Substitutions in a minibinder against a PTS sugar transporter subunit IIA

The target was subunit IIA of a PTS sugar transporter from Eubacteriales, and the starting design was a 65-residue minibinder. All structures and binding effects described here were computed, not measured at the bench.

Target: MIIDAEPFKDKEELFLYISEKFEETGIVSDKVAFKQSLDSRESLGPTYMGEFIAIPHGKCKEVIKPGVGFIRCKDSFIYRSGEEEGPVKYIFVLAIIDNQADNSHLRILATLSGYLVREEFVELIANAQSYEELLNGIDQLEK

Starting design: NNSAFSERQKERIKSIAEVKRNTLIKFYGEEEGERITEELKEAAENGDYLRAFLLMFKILEAVLQ

The binder lay against the target through its first and third helices. On the first, Gln9 hydrogen-bonded to the backbone of target Leu116 and Val117, while Lys20 reached target Tyr48, Met49 and Glu84. On the third, Phe53, Met56, Phe57 and Leu60 covered the target helix spanning Leu109 to Val117. Just beyond them, binder Leu64 rested on target Ile55, His57, Leu94 and Leu109. Each step made one substitution in the best design so far and was compared with that design.

For Gln9 to Arg, the prediction was sharply weaker binding. Arginine formed a salt bridge with target Glu120 but gave up the hydrogen bonds to the backbone of Leu116 and Val117, and binder Arg12 lost its salt bridge with target Glu123. The new charge pair apparently could not replace the short amide's fit.

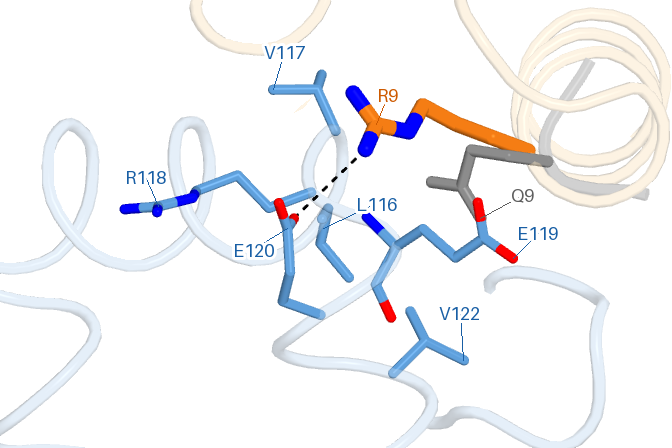
Gln9 to Arg near target Leu116, Val117, Glu119 and Glu120, with the old side chain gray, the new one orange and target residues blue. The close-ups each come from a single predicted structure, whose polar contacts are dashed; some don't hold up in repeat predictions, and the text doesn't count them.

With Phe53 to Leu, the modelled complex stayed about as strong. The ring had lain on target Ala110, Ser113 and Gly114, whereas leucine touched Ser113 and Val117. One nonpolar contact seemed to serve as well as the other, and phenylalanine stayed.

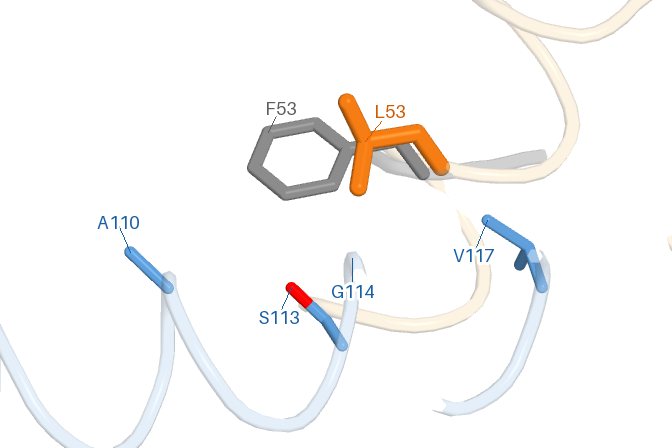
Phe53 to Leu beside target Ala110, Ser113, Gly114 and Val117.

Phe53 to His appeared to improve predicted binding. Histidine still packed on target Ser113 and Gly114, and added hydrogen bonds to Ser113 and the backbone of Ala110 and Gly114. Small residues leave a helix backbone accessible, which probably rewarded a polar ring over phenylalanine or leucine. Although binder Thr23 lost its hydrogen bond to target Glu84, His53 was carried forward.

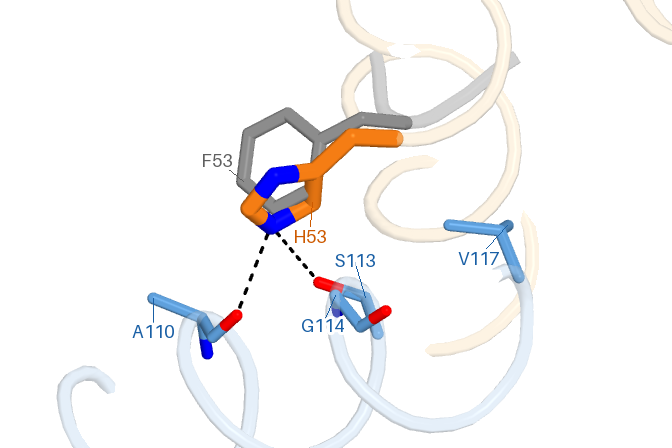
Phe53 to His beside target Ala110, Ser113 and Gly114.

Introducing Tyr in place of Leu60 was expected to lower binding greatly. Tyrosine kept leucine's contacts with target Met49, Leu109, Leu112, Ser113 and Leu116 and also reached Ile55. However, binder His53 lost its hydrogen bond to target Ser113, and binder Val63 its bond to target His57. The larger ring may have wedged its neighbors out of position.

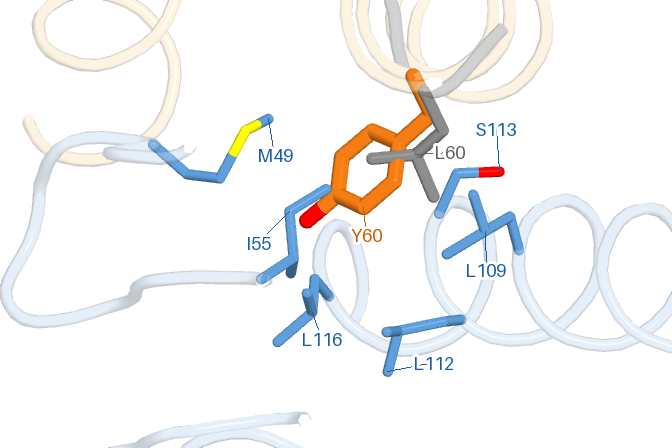
Leu60 to Tyr among target Met49, Ile55, Leu109, Leu112, Ser113 and Leu116.

The Ile59 to Val change was computed to be neutral for binding. Both side chains on the third helix only grazed target Met49, so trimming a carbon presumably removed little. Isoleucine was retained.

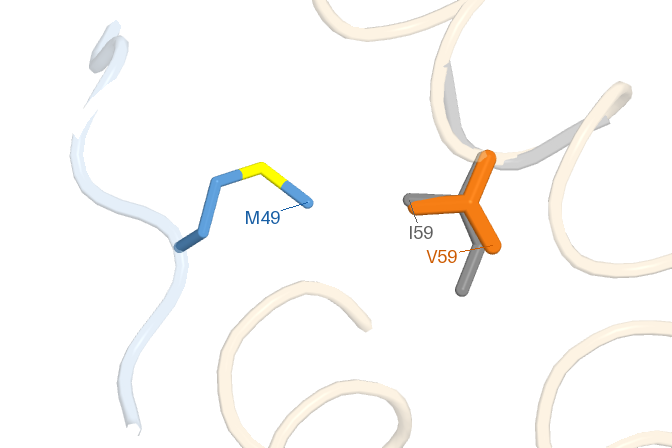
Ile59 to Val near target Met49.

The call for Lys26 to Ala was that predicted binding held level. Neither residue kept a lasting contact with the target from this spot on the first helix, and the substitution was not adopted.

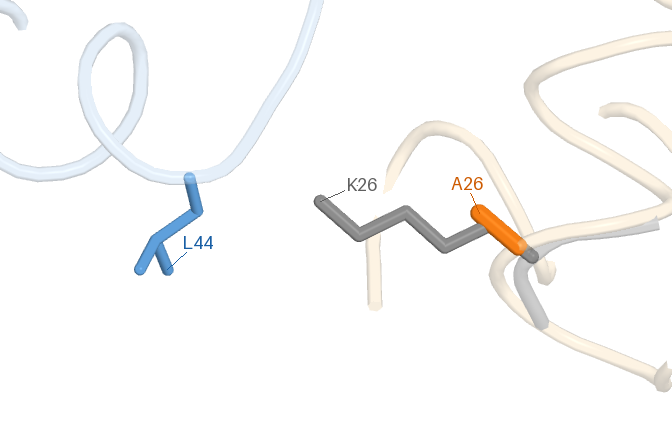
Lys26 to Ala near target Leu44.

After Arg12 to Met, the complex was predicted to hold much as before. In the best design so far, arginine was simply packing on target Glu51 and Val122, and methionine did the same. A long side chain seemed sufficient even without a charge, but Arg12 remained.

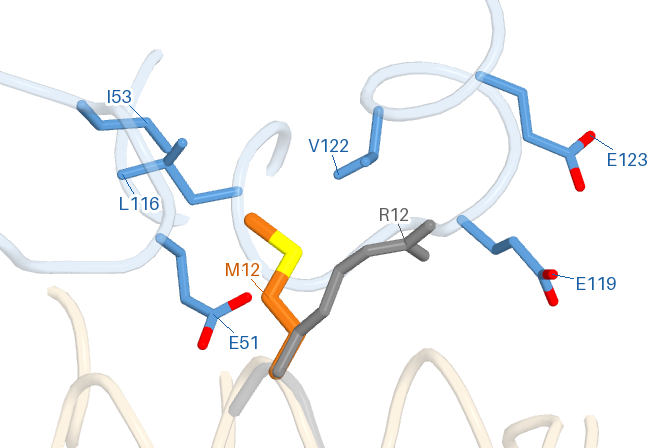
Arg12 to Met near target Glu51, Glu119, Val122 and Glu123.

Gln9 to Glu appeared to impair modelled binding severely. Glutamate gained a salt bridge with target Arg118 and a hydrogen bond to the backbone of Glu119, but lost the bonds to the backbone of Leu116 and Val117. Unlike glutamine, a carboxylate cannot donate hydrogen bonds to backbone carbonyls. Since both charges had now fared badly, the neutral amide was probably what this spot required.

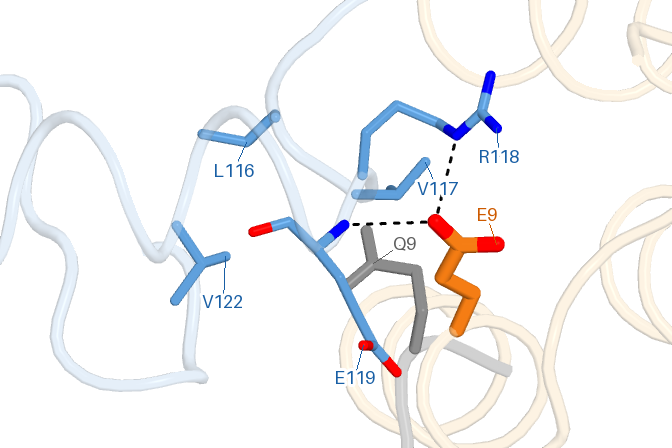
Gln9 to Glu near target Leu116, Val117, Arg118 and Glu119.

Putting Val in place of Phe57 was expected to leave binding intact. Phenylalanine had covered target Leu109 and Ala110, while valine met Leu109 and Ser113, and binder Glu61 moved against Leu109 too. Binder His53 lost its bond to target Ser113 without an evident net cost. The large ring looked dispensable, though it was kept.

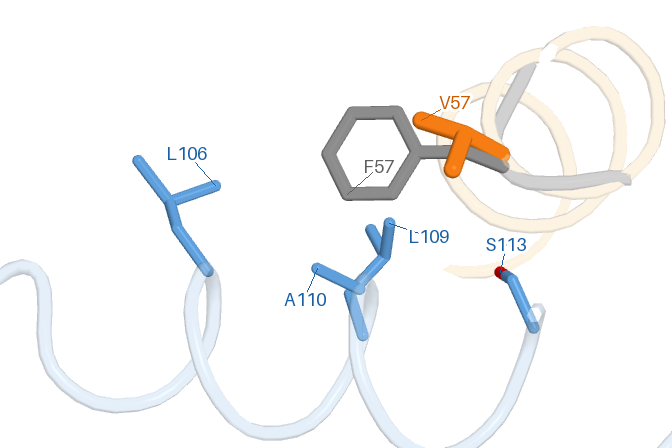
Phe57 to Val beside target Leu109, Ala110 and Ser113.

The Met56 to Phe change hurt predicted binding. The ring kept methionine's contacts with target Ser113, Leu116 and Val117 and added Met49, but binder Leu60 came away from target Leu116. A flexible chain probably shared this space with Leu60 more easily than a rigid ring could.

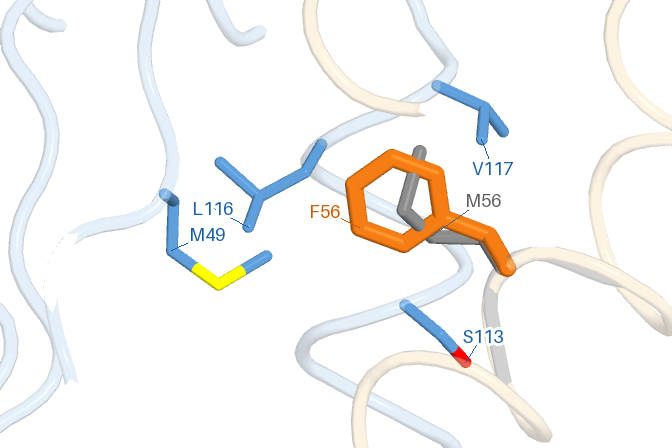
Met56 to Phe among target Met49, Ser113, Leu116 and Val117.

For Val63 to Gln, the computed verdict was little change in binding. The hydrogen bonds to target Arg41 and His57 came from this residue's backbone and survived the swap. Glutamine added contact with target Thr47, while binder Lys20 traded its salt bridge with target Glu84 for a bond to the backbone of Pro46. Gains and losses seemed to cancel, and valine stayed.

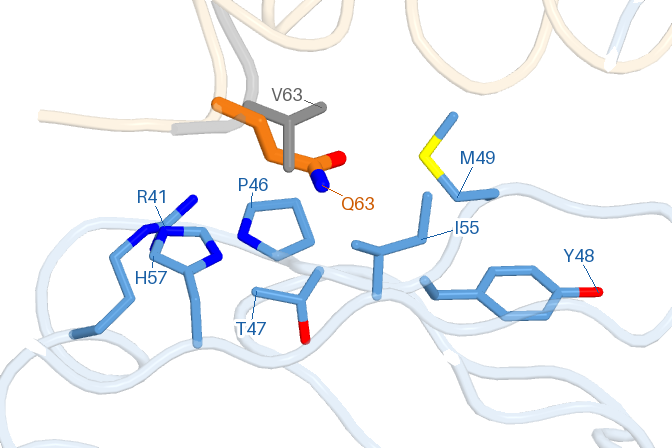
Val63 to Gln near target Arg41, Thr47 and His57.

With Arg8 to Lys, the complex kept its predicted strength. By this stage arginine only brushed target Glu119, and lysine found no stable partner, so little seemed to be at stake. Arg8 was left in place.

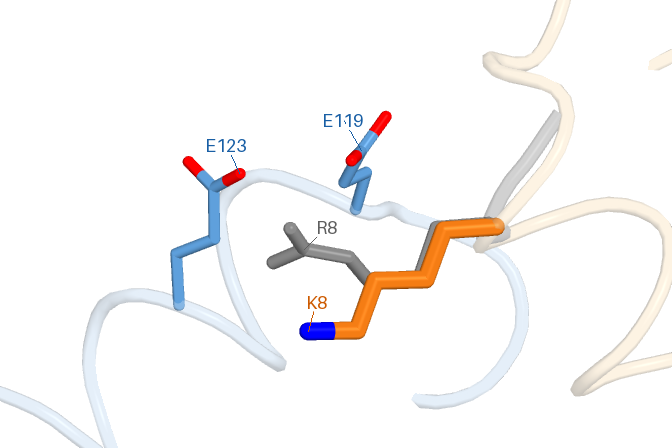
Arg8 to Lys near target Glu119 and Glu123.

Ala52 to His appeared to damage predicted binding badly. Alanine, on the third helix, had made only light contact with target Val117, and with histidine the binder could no longer be placed reliably. There may have been no room for a ring, though no dependable structure was available to confirm it.

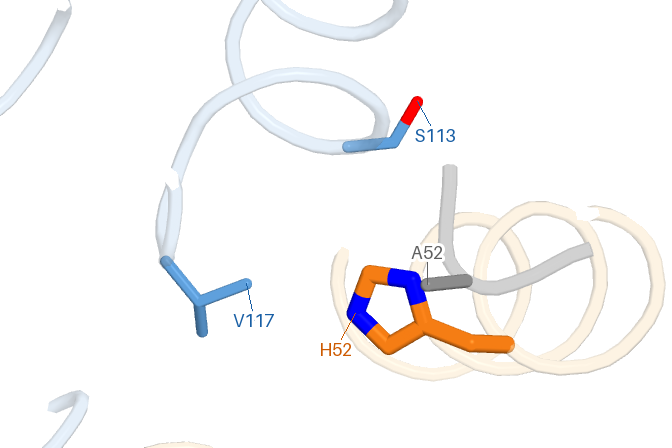
Ala52 to His near target Ser113 and Val117.

Introducing Pro at Ser15 was predicted to lower binding steeply. Serine had packed against target Glu51 and hydrogen-bonded to it, while the proline variant had no trustworthy bound arrangement. Proline lacks the backbone NH that a helix relies on, so it probably distorted the first helix.

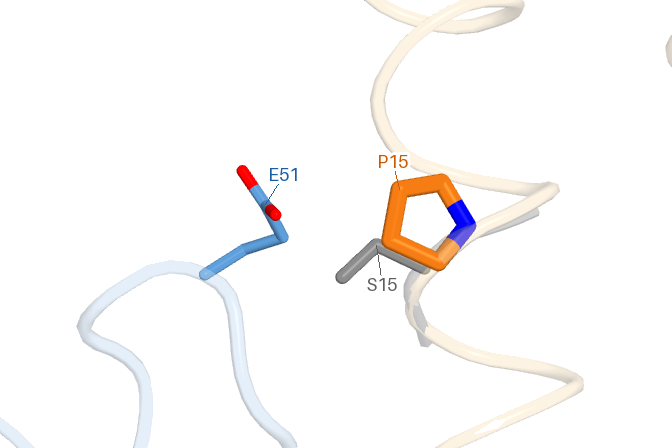
Ser15 to Pro near target Glu51, with the variant laid onto the earlier design's pose.

The Lys20 to Val change did great harm to computed binding. Lysine had lain along target Met49, hydrogen-bonded to the backbone of Tyr48 and paired with Glu84. Valine held no persistent contact, presumably because it had neither the reach nor the charge.

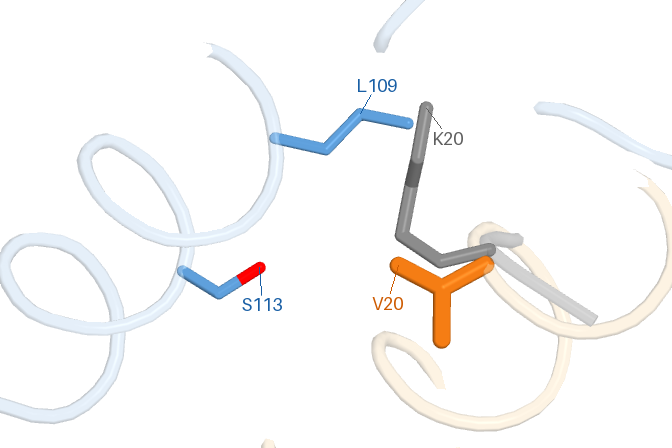
Lys20 to Val with target Leu109 and Ser113, the old binder laid onto the new pose.

The call for Leu64 to Val was that predicted binding rose. In the loop after the third helix, both residues packed on target His57, Leu94 and Leu109, so the contacts did not explain the gain. The shorter side chain may simply have sat more comfortably. Val64 joined His53 in the best design so far.

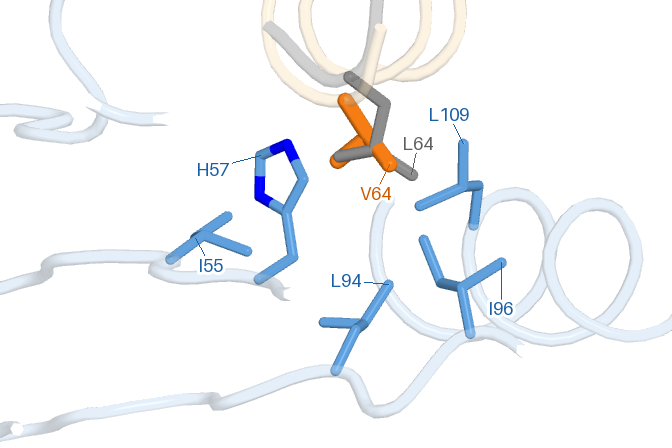
Leu64 to Val among target His57, Leu94 and Leu109.

Following Glu61 to Phe, the modelled complex was about as strong as before. Glutamate had just skimmed target Leu109, and phenylalanine packed on Leu106 instead. This nonpolar contact, probably at the rim of the site, brought no clear benefit and was not kept.

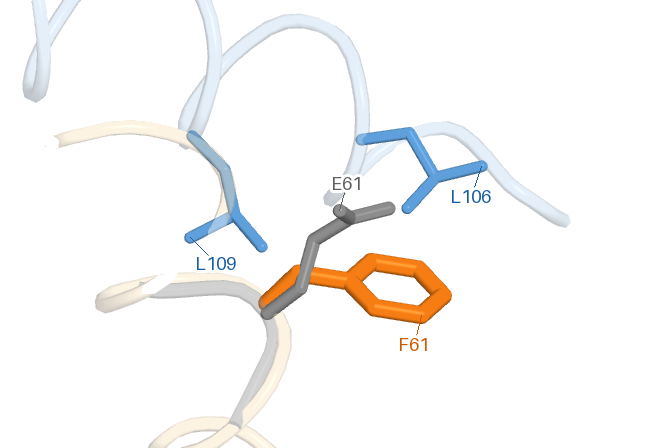
Glu61 to Phe near target Leu106 and Leu109.

Ser15 to Val appeared to have no real effect on predicted binding. Valine still packed on target Glu51 but could not hydrogen-bond to it. The bond therefore looked expendable, which supported backbone distortion as the reason for proline's result. Serine stayed.

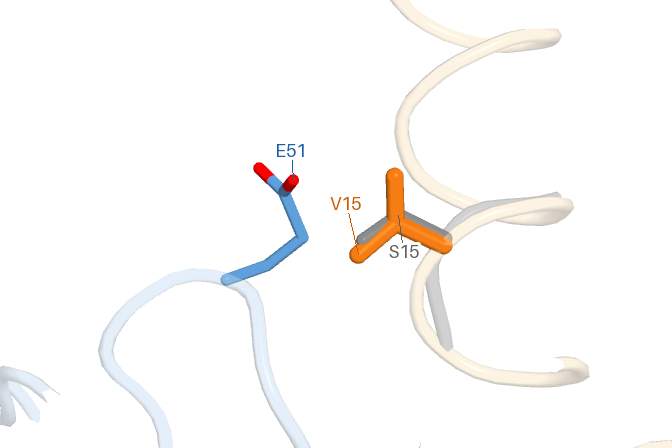
Ser15 to Val beside target Glu51.

The best design overall carried Phe53 to His and Leu64 to Val. Its interface was modelled with confidence, and it was predicted to bind far better than the starting design.

Final design: NNSAFSERQKERIKSIAEVKRNTLIKFYGEEEGERITEELKEAAENGDYLRAHLLMFKILEAVVQ

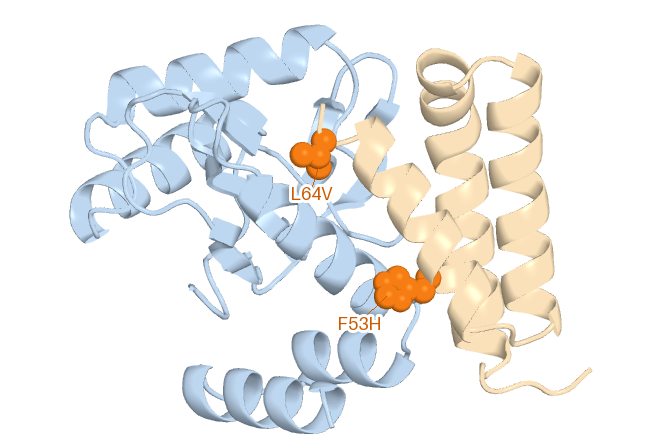
The whole final complex, with the target pale blue, the binder pale orange and the side chains that differ from the start as orange spheres.

For this target, the predictions favored polar groups matched to accessible backbone: a neutral glutamine at binder position 9 for target Leu116 and Val117, a long, positive lysine at 20 for Tyr48 and Glu84, and a histidine at 53 for Ala110, Ser113 and Gly114. The nonpolar surface around target Met49, Leu109, Leu112 and Leu116 was best served by aliphatic side chains, with methionine at binder position 56, leucine at 60 and a compact valine at 64 beside target Leu94. Binder positions 8, 12, 26, 57, 59, 61 and 63 tolerated the replacements tried, as did 15 with valine.

The predictions argued against either charge at position 9, a short nonpolar residue at 20, proline at 15, and rings at 52, 56 or 60. Reaching more target residues did not help when it disturbed contacts already in place.